# Editing an antibody Fv against Dictyostelium profilin-2

The target is profilin-2 from Dictyostelium discoideum.

Target sequence: MTWQAYVDNNLLGAGFASAALLGAADGSVWAHSAGFNVAEGKAITALFQKDGAAFATGIHVAGKKYMAIKSDTRSAYGKLGAGGVVCVKTLTCIIVAVYDDKLQPGAAANIAEKLADYLIDNNC

Starting Fv, numbered sequentially along each chain: VH: QVQLVQSGAEVKKPGASVKVSCKASGYTSFAETMHWVRQAPGQGLEWMGRIATDAGTTKYAPRLQDRVTMTRDTSTSTVYMELSSLRSEDTAVYYCAREDYLGKAYWGQGTTVTVSS VL: DVVMTQSPLSLPVTLGQPASISCKSSQSLLRNDRFIKLNWFQQRPGQSPRRLIYEASIRDSGVPDRFSGSGSGTDFTLKISRVEAEDVGVYYCMQSLKIPPTFGQGTRLEIK

In silico complex, binder last:
């Protein structure tokens, strides 16, 4: 089992346009969808240091800035046009998943949060 | 569409063990959890434990943890629940259940285990 | 363990009338200030359980819209707006916040 399998099956397979898993400690990229290059790992880890952190800065992923609509120590959701980004922190990693108009925001959040629950329940 | 098919009914004596299988067919995603729930005759539902299908990690109900073992065979998409040191109180229908990555829940047909002397 | 208490335990209903089942938990079922780990199951006579509602209020796929769930914290309700003959069975609430997940005693819905 590899981290790439979660990106490919649980995120891309569920309808996200792009996805990555980052290490929670340093923001290093553990796995990513083709062409999805997240250079903002450290800034993304900082979003989870306190409630509301993303409202102050927005959410920067792969060179795009998303307007934060939710921000707490586990979850940061952002919007950009008809799409958005869902970032969810587990014990060891951060899910970063971008959706477009083919996936509703509520469905995107539920899919990402379900994967996060699974990882946490298995000590990741 | 996921289908969960369980092994057939079993009759056991006290002190024996039983191993019930639950095979998933159809498309399944990674990072899913198979749960086991039992129901004694005329009674409600009791959660027994669960196994993560990819990682193989388990969690068991505390009152059963000394007697229950869950395993999986990824090559056949099958999970197993084994309950040892059977007592008459273990007479029940045993169900496997899972939730797919889209949130849809599936239950097996149930396996009747009868423990009698 | 989290104790789940259902009422009533027996619920005779006339066809076409509404039904309401209460479920109370011994502690809050809210996770991370957003997820309510309360589920409702239906078990028709002789069948496996079937999930109706998750997250207290979200209908599972294929569940008719006459079923609805509500509540938060420790008090939850399952409603059937118009009971049909196929609704006969036992209904269980279940919490999935703490291990072990625990079920209510069940509510037997019957047509009177």

All structures and outcomes here are computed predictions, and none has been measured.

## Step 1: heavy F30Y

The starting design is the first template. It has no reliable pose, so the contacts of heavy F30, in CDR-H1, are unknown. Were the binder to take on F30Y, the predicted result would be little change in binding. The added hydroxyl leaves the pose unresolved, and the template stays.

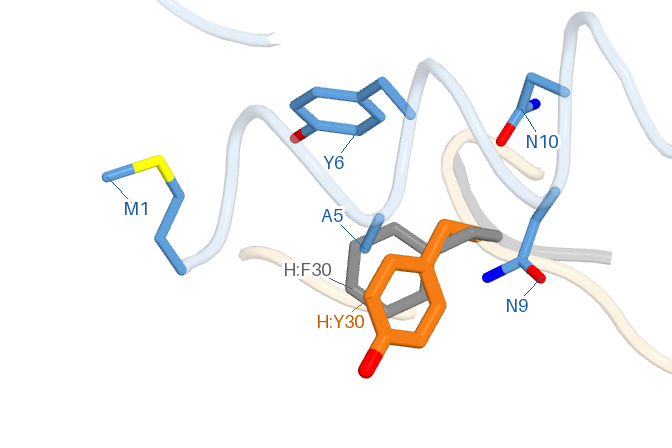
Heavy F30Y, with the old side chain gray, the new one orange, and target M1, A5, Y6, N9 and N10 blue. Dashes in these pictures mark polar contacts in a single prediction; the text counts only contacts that most of the models share.

## Step 2: heavy D100Y

An aromatic ring replaces the acid at heavy D100, in CDR-H3, whose partners are also unknown. A note on D100Y: predicted binding goes down. No dependable pose emerges to explain why.

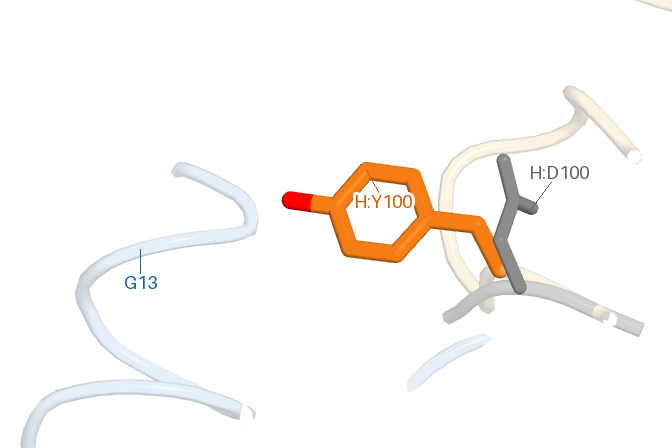
Heavy D100Y with target G13.

## Step 3: heavy F30L and D100E

Heavy F30 loses its ring and heavy D100 lengthens, both without known contacts. If the binder is edited this way, it is expected to bind less strongly. Its placement remains uncertain, and neither edit can be singled out.

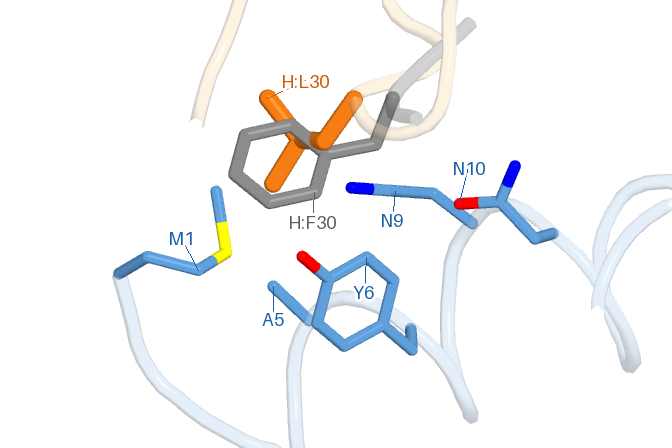
Heavy F30L with target M1, A5, Y6, N9 and N10.

## Step 4: heavy S29N

Heavy S29, in CDR-H1 and likewise unplaced, trades its hydroxyl for an amide. Here S29N keeps predicted binding roughly steady. The pose is still undefined, and the starting design remains the template.

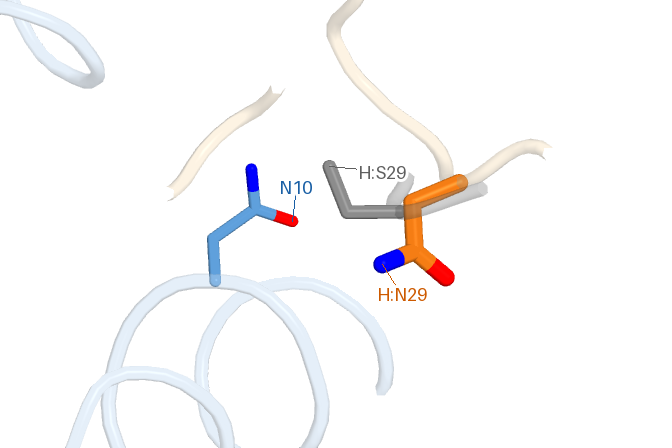
Heavy S29N with target N10.

## Step 5: heavy F30Y and T53I

Heavy F30Y returns alongside heavy T53I in CDR-H2, where the old contacts are equally unknown. Carrying both, the binder is improved in predicted binding and becomes the template.

A pose now resolves, with heavy Y30 against A5 and Y6 of the target's N-terminal helix. Heavy I53 makes no lasting target contact. Since F30Y alone changes little, isoleucine appears to contribute, perhaps by shaping its loop. Whether it needs the tyrosine is untested.

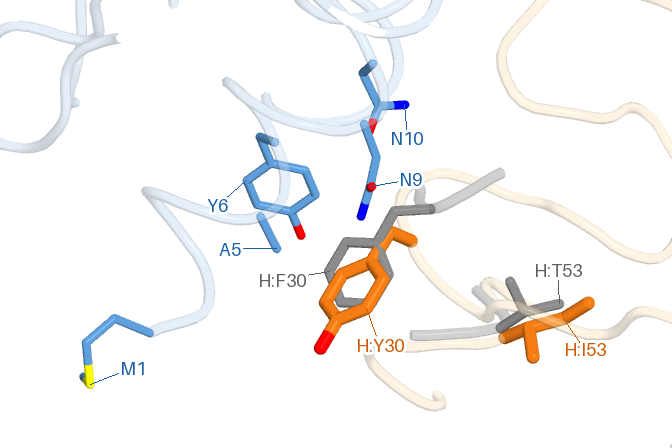
Heavy F30Y and T53I with target M1, A5, Y6, N9 and N10.

## Step 6: heavy E99D

Heavy E99, in CDR-H3, lies against target K114 and forms a salt bridge with it. Were the binder to take on E99D, predicted binding would be about the same. The pose becomes uncertain, so whether the shorter acid still reaches the lysine is unclear. The template keeps glutamate.

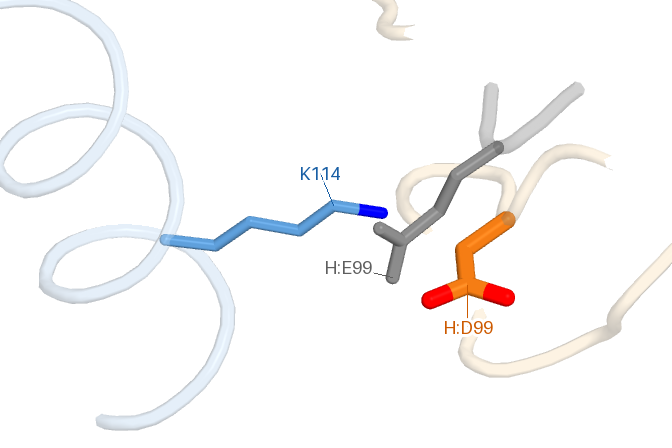
Heavy E99D with target K114.

## Step 7: heavy T57V and light S96D

Heavy T57, in CDR-H2, touches and hydrogen-bonds to target N122, while light S96, in CDR-L3, has no consistent partner. A note on this pair: predicted binding goes down. No reliable pose remains. Removing a bonding hydroxyl or adding a charge could be costly in this template, but the effects are not separated.

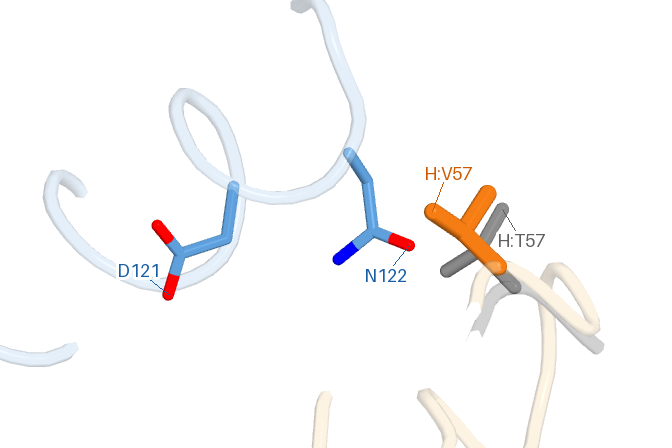
Heavy T57V with target D121 and N122.

## Step 8: heavy D54E, A55N and Y101H

In CDR-H2, heavy D54 hydrogen-bonds to target Y6 and heavy A55 touches target N122. Heavy Y101, in CDR-H3, rests on target N10 and G13. If the binder receives all three edits, it is expected to bind about as strongly.

Heavy E54 hydrogen-bonds to target Y6 and Y118, and heavy N55 to target N122. However, heavy H101 only grazes the surface, and heavy K59 loses its salt bridge to target D121. Gains and losses plausibly cancel, and the template stays.

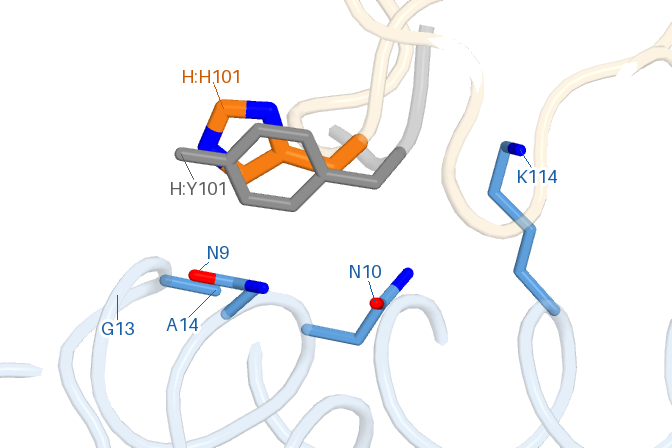
Heavy Y101H with target N9, N10, G13, A14 and K114.

## Step 9: heavy A52S and D54G

Heavy A52, in CDR-H2, sits against target Y118, and heavy D54 bonds to target Y6. Here the pair lowers predicted binding. The new contacts cannot be assigned, though serine adds polarity at a packing site, while glycine removes a bonding side chain and may loosen the loop.

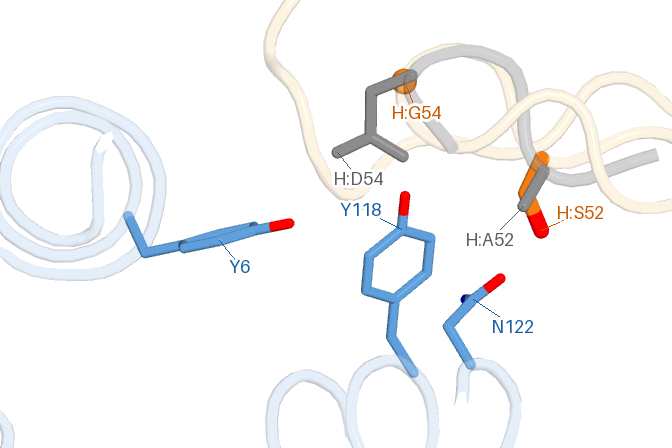
Heavy A52S and D54G with target Y6, Y118 and N122.

## Step 10: heavy A31Y and Y101T

Heavy A31, in CDR-H1, nestles against target Y6 and Y118, and heavy Y101 covers target N10 and G13. Carrying both edits, the binder is impaired in predicted binding relative to the template. Its pose is unresolved. Tyrosine may crowd the alanine's site, or threonine may be too small to replace a ring.

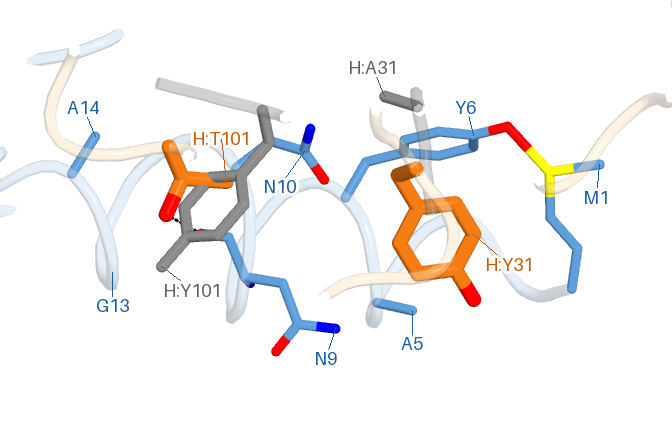
Heavy A31Y and Y101T with target M1, A5, Y6, N9, N10, G13 and A14.

## Step 11: heavy E32M, D54Y and Y101N

Heavy E32, in CDR-H1, brushes target Y118, heavy D54 bonds to target Y6, and heavy Y101 meets target N10 and G13. Were the binder to take on these edits, the predicted result would be a loss of binding. With no trustworthy pose, the contacts cannot identify a cause.

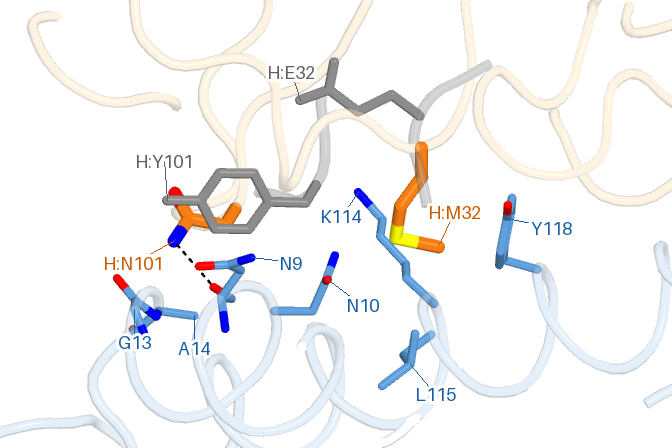
Heavy Y101N and E32M with target N9, N10, G13, A14, K114, L115 and Y118.

## Step 12: heavy D54F and E99T

These edits remove two acids: heavy D54, which bonds to target Y6, and heavy E99, which pairs with target K114. A note on this combination: predicted binding goes down. The pose is uncertain, but phenylalanine cannot supply that hydrogen bond, nor threonine the salt bridge, and either loss may matter.

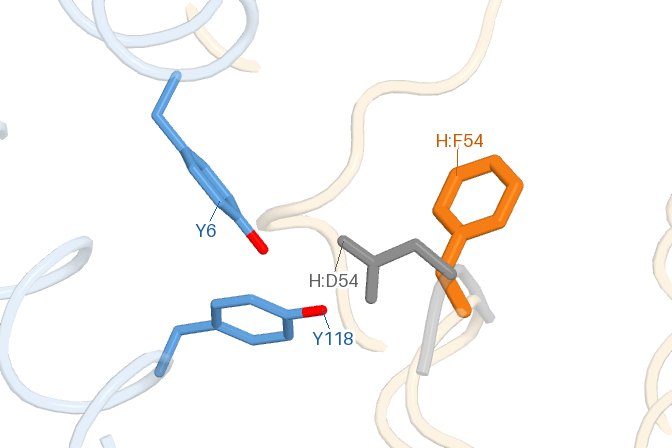
Heavy D54F with target Y6 and Y118.

## Step 13: heavy Y30H and light R34F

Heavy Y30 leans on target A5 and Y6. Light R34, in CDR-L1, touches target Y77 and lies near the similarly charged target K70. If both are edited, the binder is expected to bind less strongly. No clear pose survives. Any relief of repulsion is apparently outweighed, perhaps by poorer packing at either site.

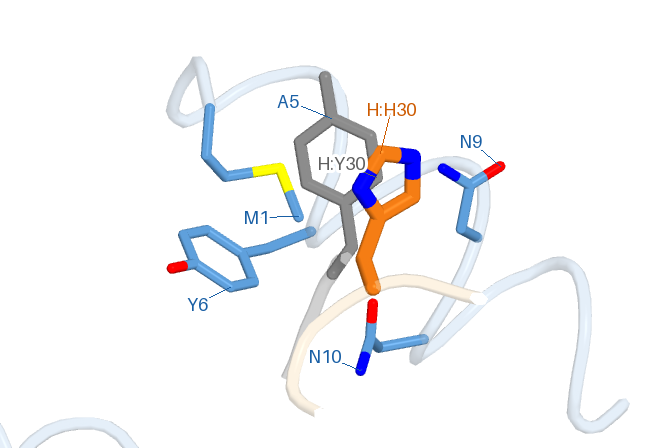
Heavy Y30H with target M1, A5, Y6, N9 and N10.

## Step 14: heavy A55L, heavy G103L and light S96D

Heavy A55 touches target N122, heavy G103 in CDR-H3 skims target K114, and light S96 has no regular contact. Here the three edits raise predicted binding greatly, and all enter the template.

Heavy L55 reaches target M1, Y118 and N122, and heavy L103 lies against target N110 and K114. Light D96 finds no steady partner. Heavy R50 and K59 lose their salt bridges to target D121, although heavy R50 gains hydrogen bonds to that residue's backbone and to target N122. The leucines plausibly fill space that smaller residues leave open, but no edit is isolated.

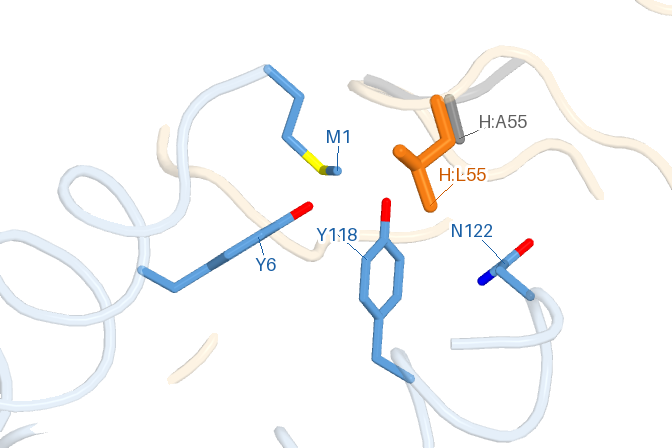
Heavy A55L with target M1, Y6, Y118 and N122.

## Step 15: heavy T57V

In this template, heavy T57 hydrogen-bonds to target N122. Carrying T57V, the binder is much improved in predicted binding and becomes the template.

Valine, similar in shape but nonpolar, now rests against target N122. Elsewhere, heavy Y101 gains a hydrogen bond to the backbone of target N10 and packing with target K114 and L115, while heavy E99 loses its salt bridge. The benefit may therefore involve a resettling of the interface. Context matters: this design differs from the unfavorable variant of step 7 only by heavy L55 and L103, suggesting that one or both make the setting suitable for valine.

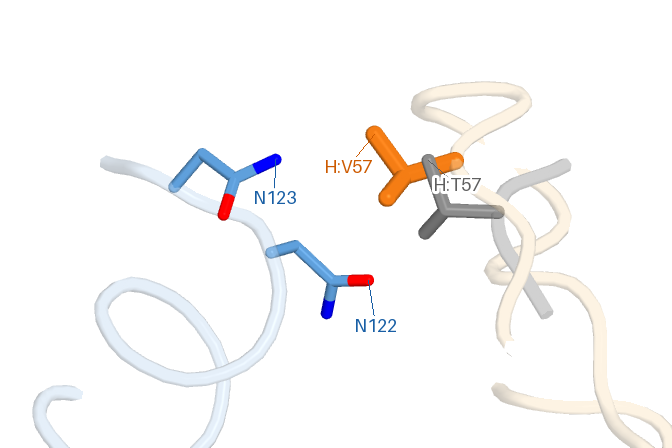
Heavy T57V with target N122 and N123.

## Step 16: heavy Y101W, light F35H and light E55Y

Heavy Y101 contacts target N10, K114, L115 and Y118. Light F35, in CDR-L1, covers target N110, E113 and K114, and light E55, in CDR-L2, forms a salt bridge with that lysine. Were the binder to take on these edits, the predicted result would be weaker binding, so the template stays.

Heavy W101 keeps the backbone bond to target N10 and trades contact with target Y118 for I111. Light H35 only brushes target N110, and light Y55 has no stable contact. Although heavy E99 regains its salt bridge, the light chain's lost hold on target K114 may explain the decline. Tryptophan's own effect is unknown.

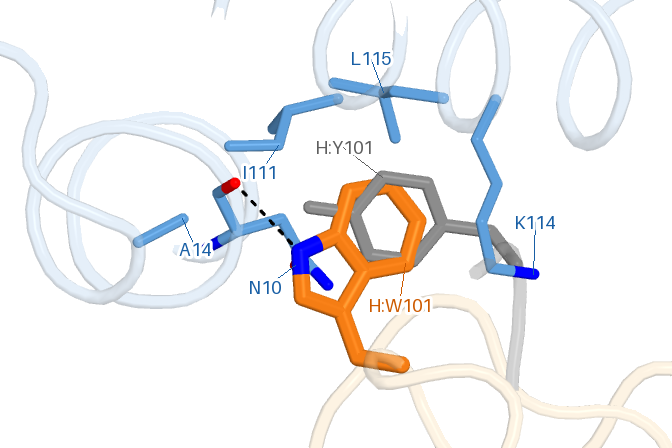
Heavy Y101W, with the old binder laid onto the new pose, and target N10, A14, I111, K114 and L115.

## The resulting design and the target's preferences

The best design overall comes from step 15 and is predicted to bind far better than the start. It carries heavy F30Y, T53I, A55L, T57V and G103L, and light S96D.

Final sequence: VH: QVQLVQSGAEVKKPGASVKVSCKASGYTSYAETMHWVRQAPGQGLEWMGRIAIDLGVTKYAPRLQDRVTMTRDTSTSTVYMELSSLRSEDTAVYYCAREDYLLKAYWGQGTTVTVSS VL: DVVMTQSPLSLPVTLGQPASISCKSSQSLLRNDRFIKLNWFQQRPGQSPRRLIYEASIRDSGVPDRFSGSGSGTDFTLKISRVEAEDVGVYYCMQDLKIPPTFGQGTRLEIK

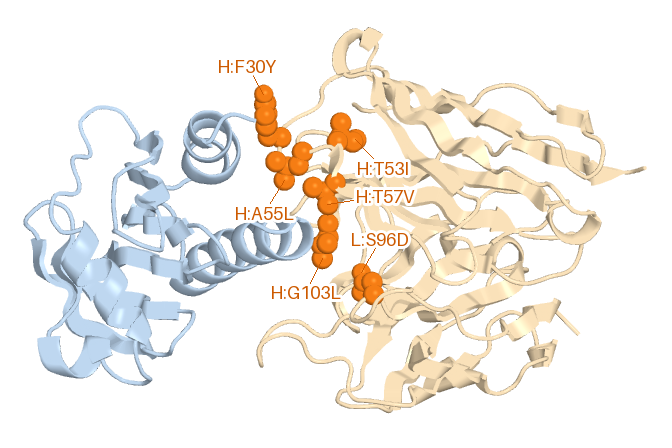
The whole final complex, with the target pale blue, the binder pale orange, and side chains that differ from the start as orange spheres.

The predictions favor a binder that spans the target's N-terminal and C-terminal helices. Around target Y118 and N122, they favor nonpolar heavy L55 and V57 together, with small heavy A31 and A52 against the ring. An acid at heavy 54 bonds to target Y6 and Y118, while heavy R50 and K59 hold the backbone of target D121. Tyrosines suit heavy 30 and 101, near target N10, and heavy L102 adds hydrophobic contact with target I111 and K114.

On the light chain, the favored arrangement meets target K114 with aromatic light F35 and acidic light E55, and pairs basic light R31 with target D117 and D121. Light N32 and R34 add hydrogen bonds to target D117 and N110, respectively.

The predictions argue against tyrosine at heavy 100. Less certainly, because those edits come in combinations, they disfavor removing the acid at heavy 54, enlarging heavy 31, shrinking heavy 101 to threonine or asparagine, or replacing the light chain's partners for target K114. They also favor keeping heavy I53 alongside heavy Y30, even though the isoleucine has no steady contact with the target.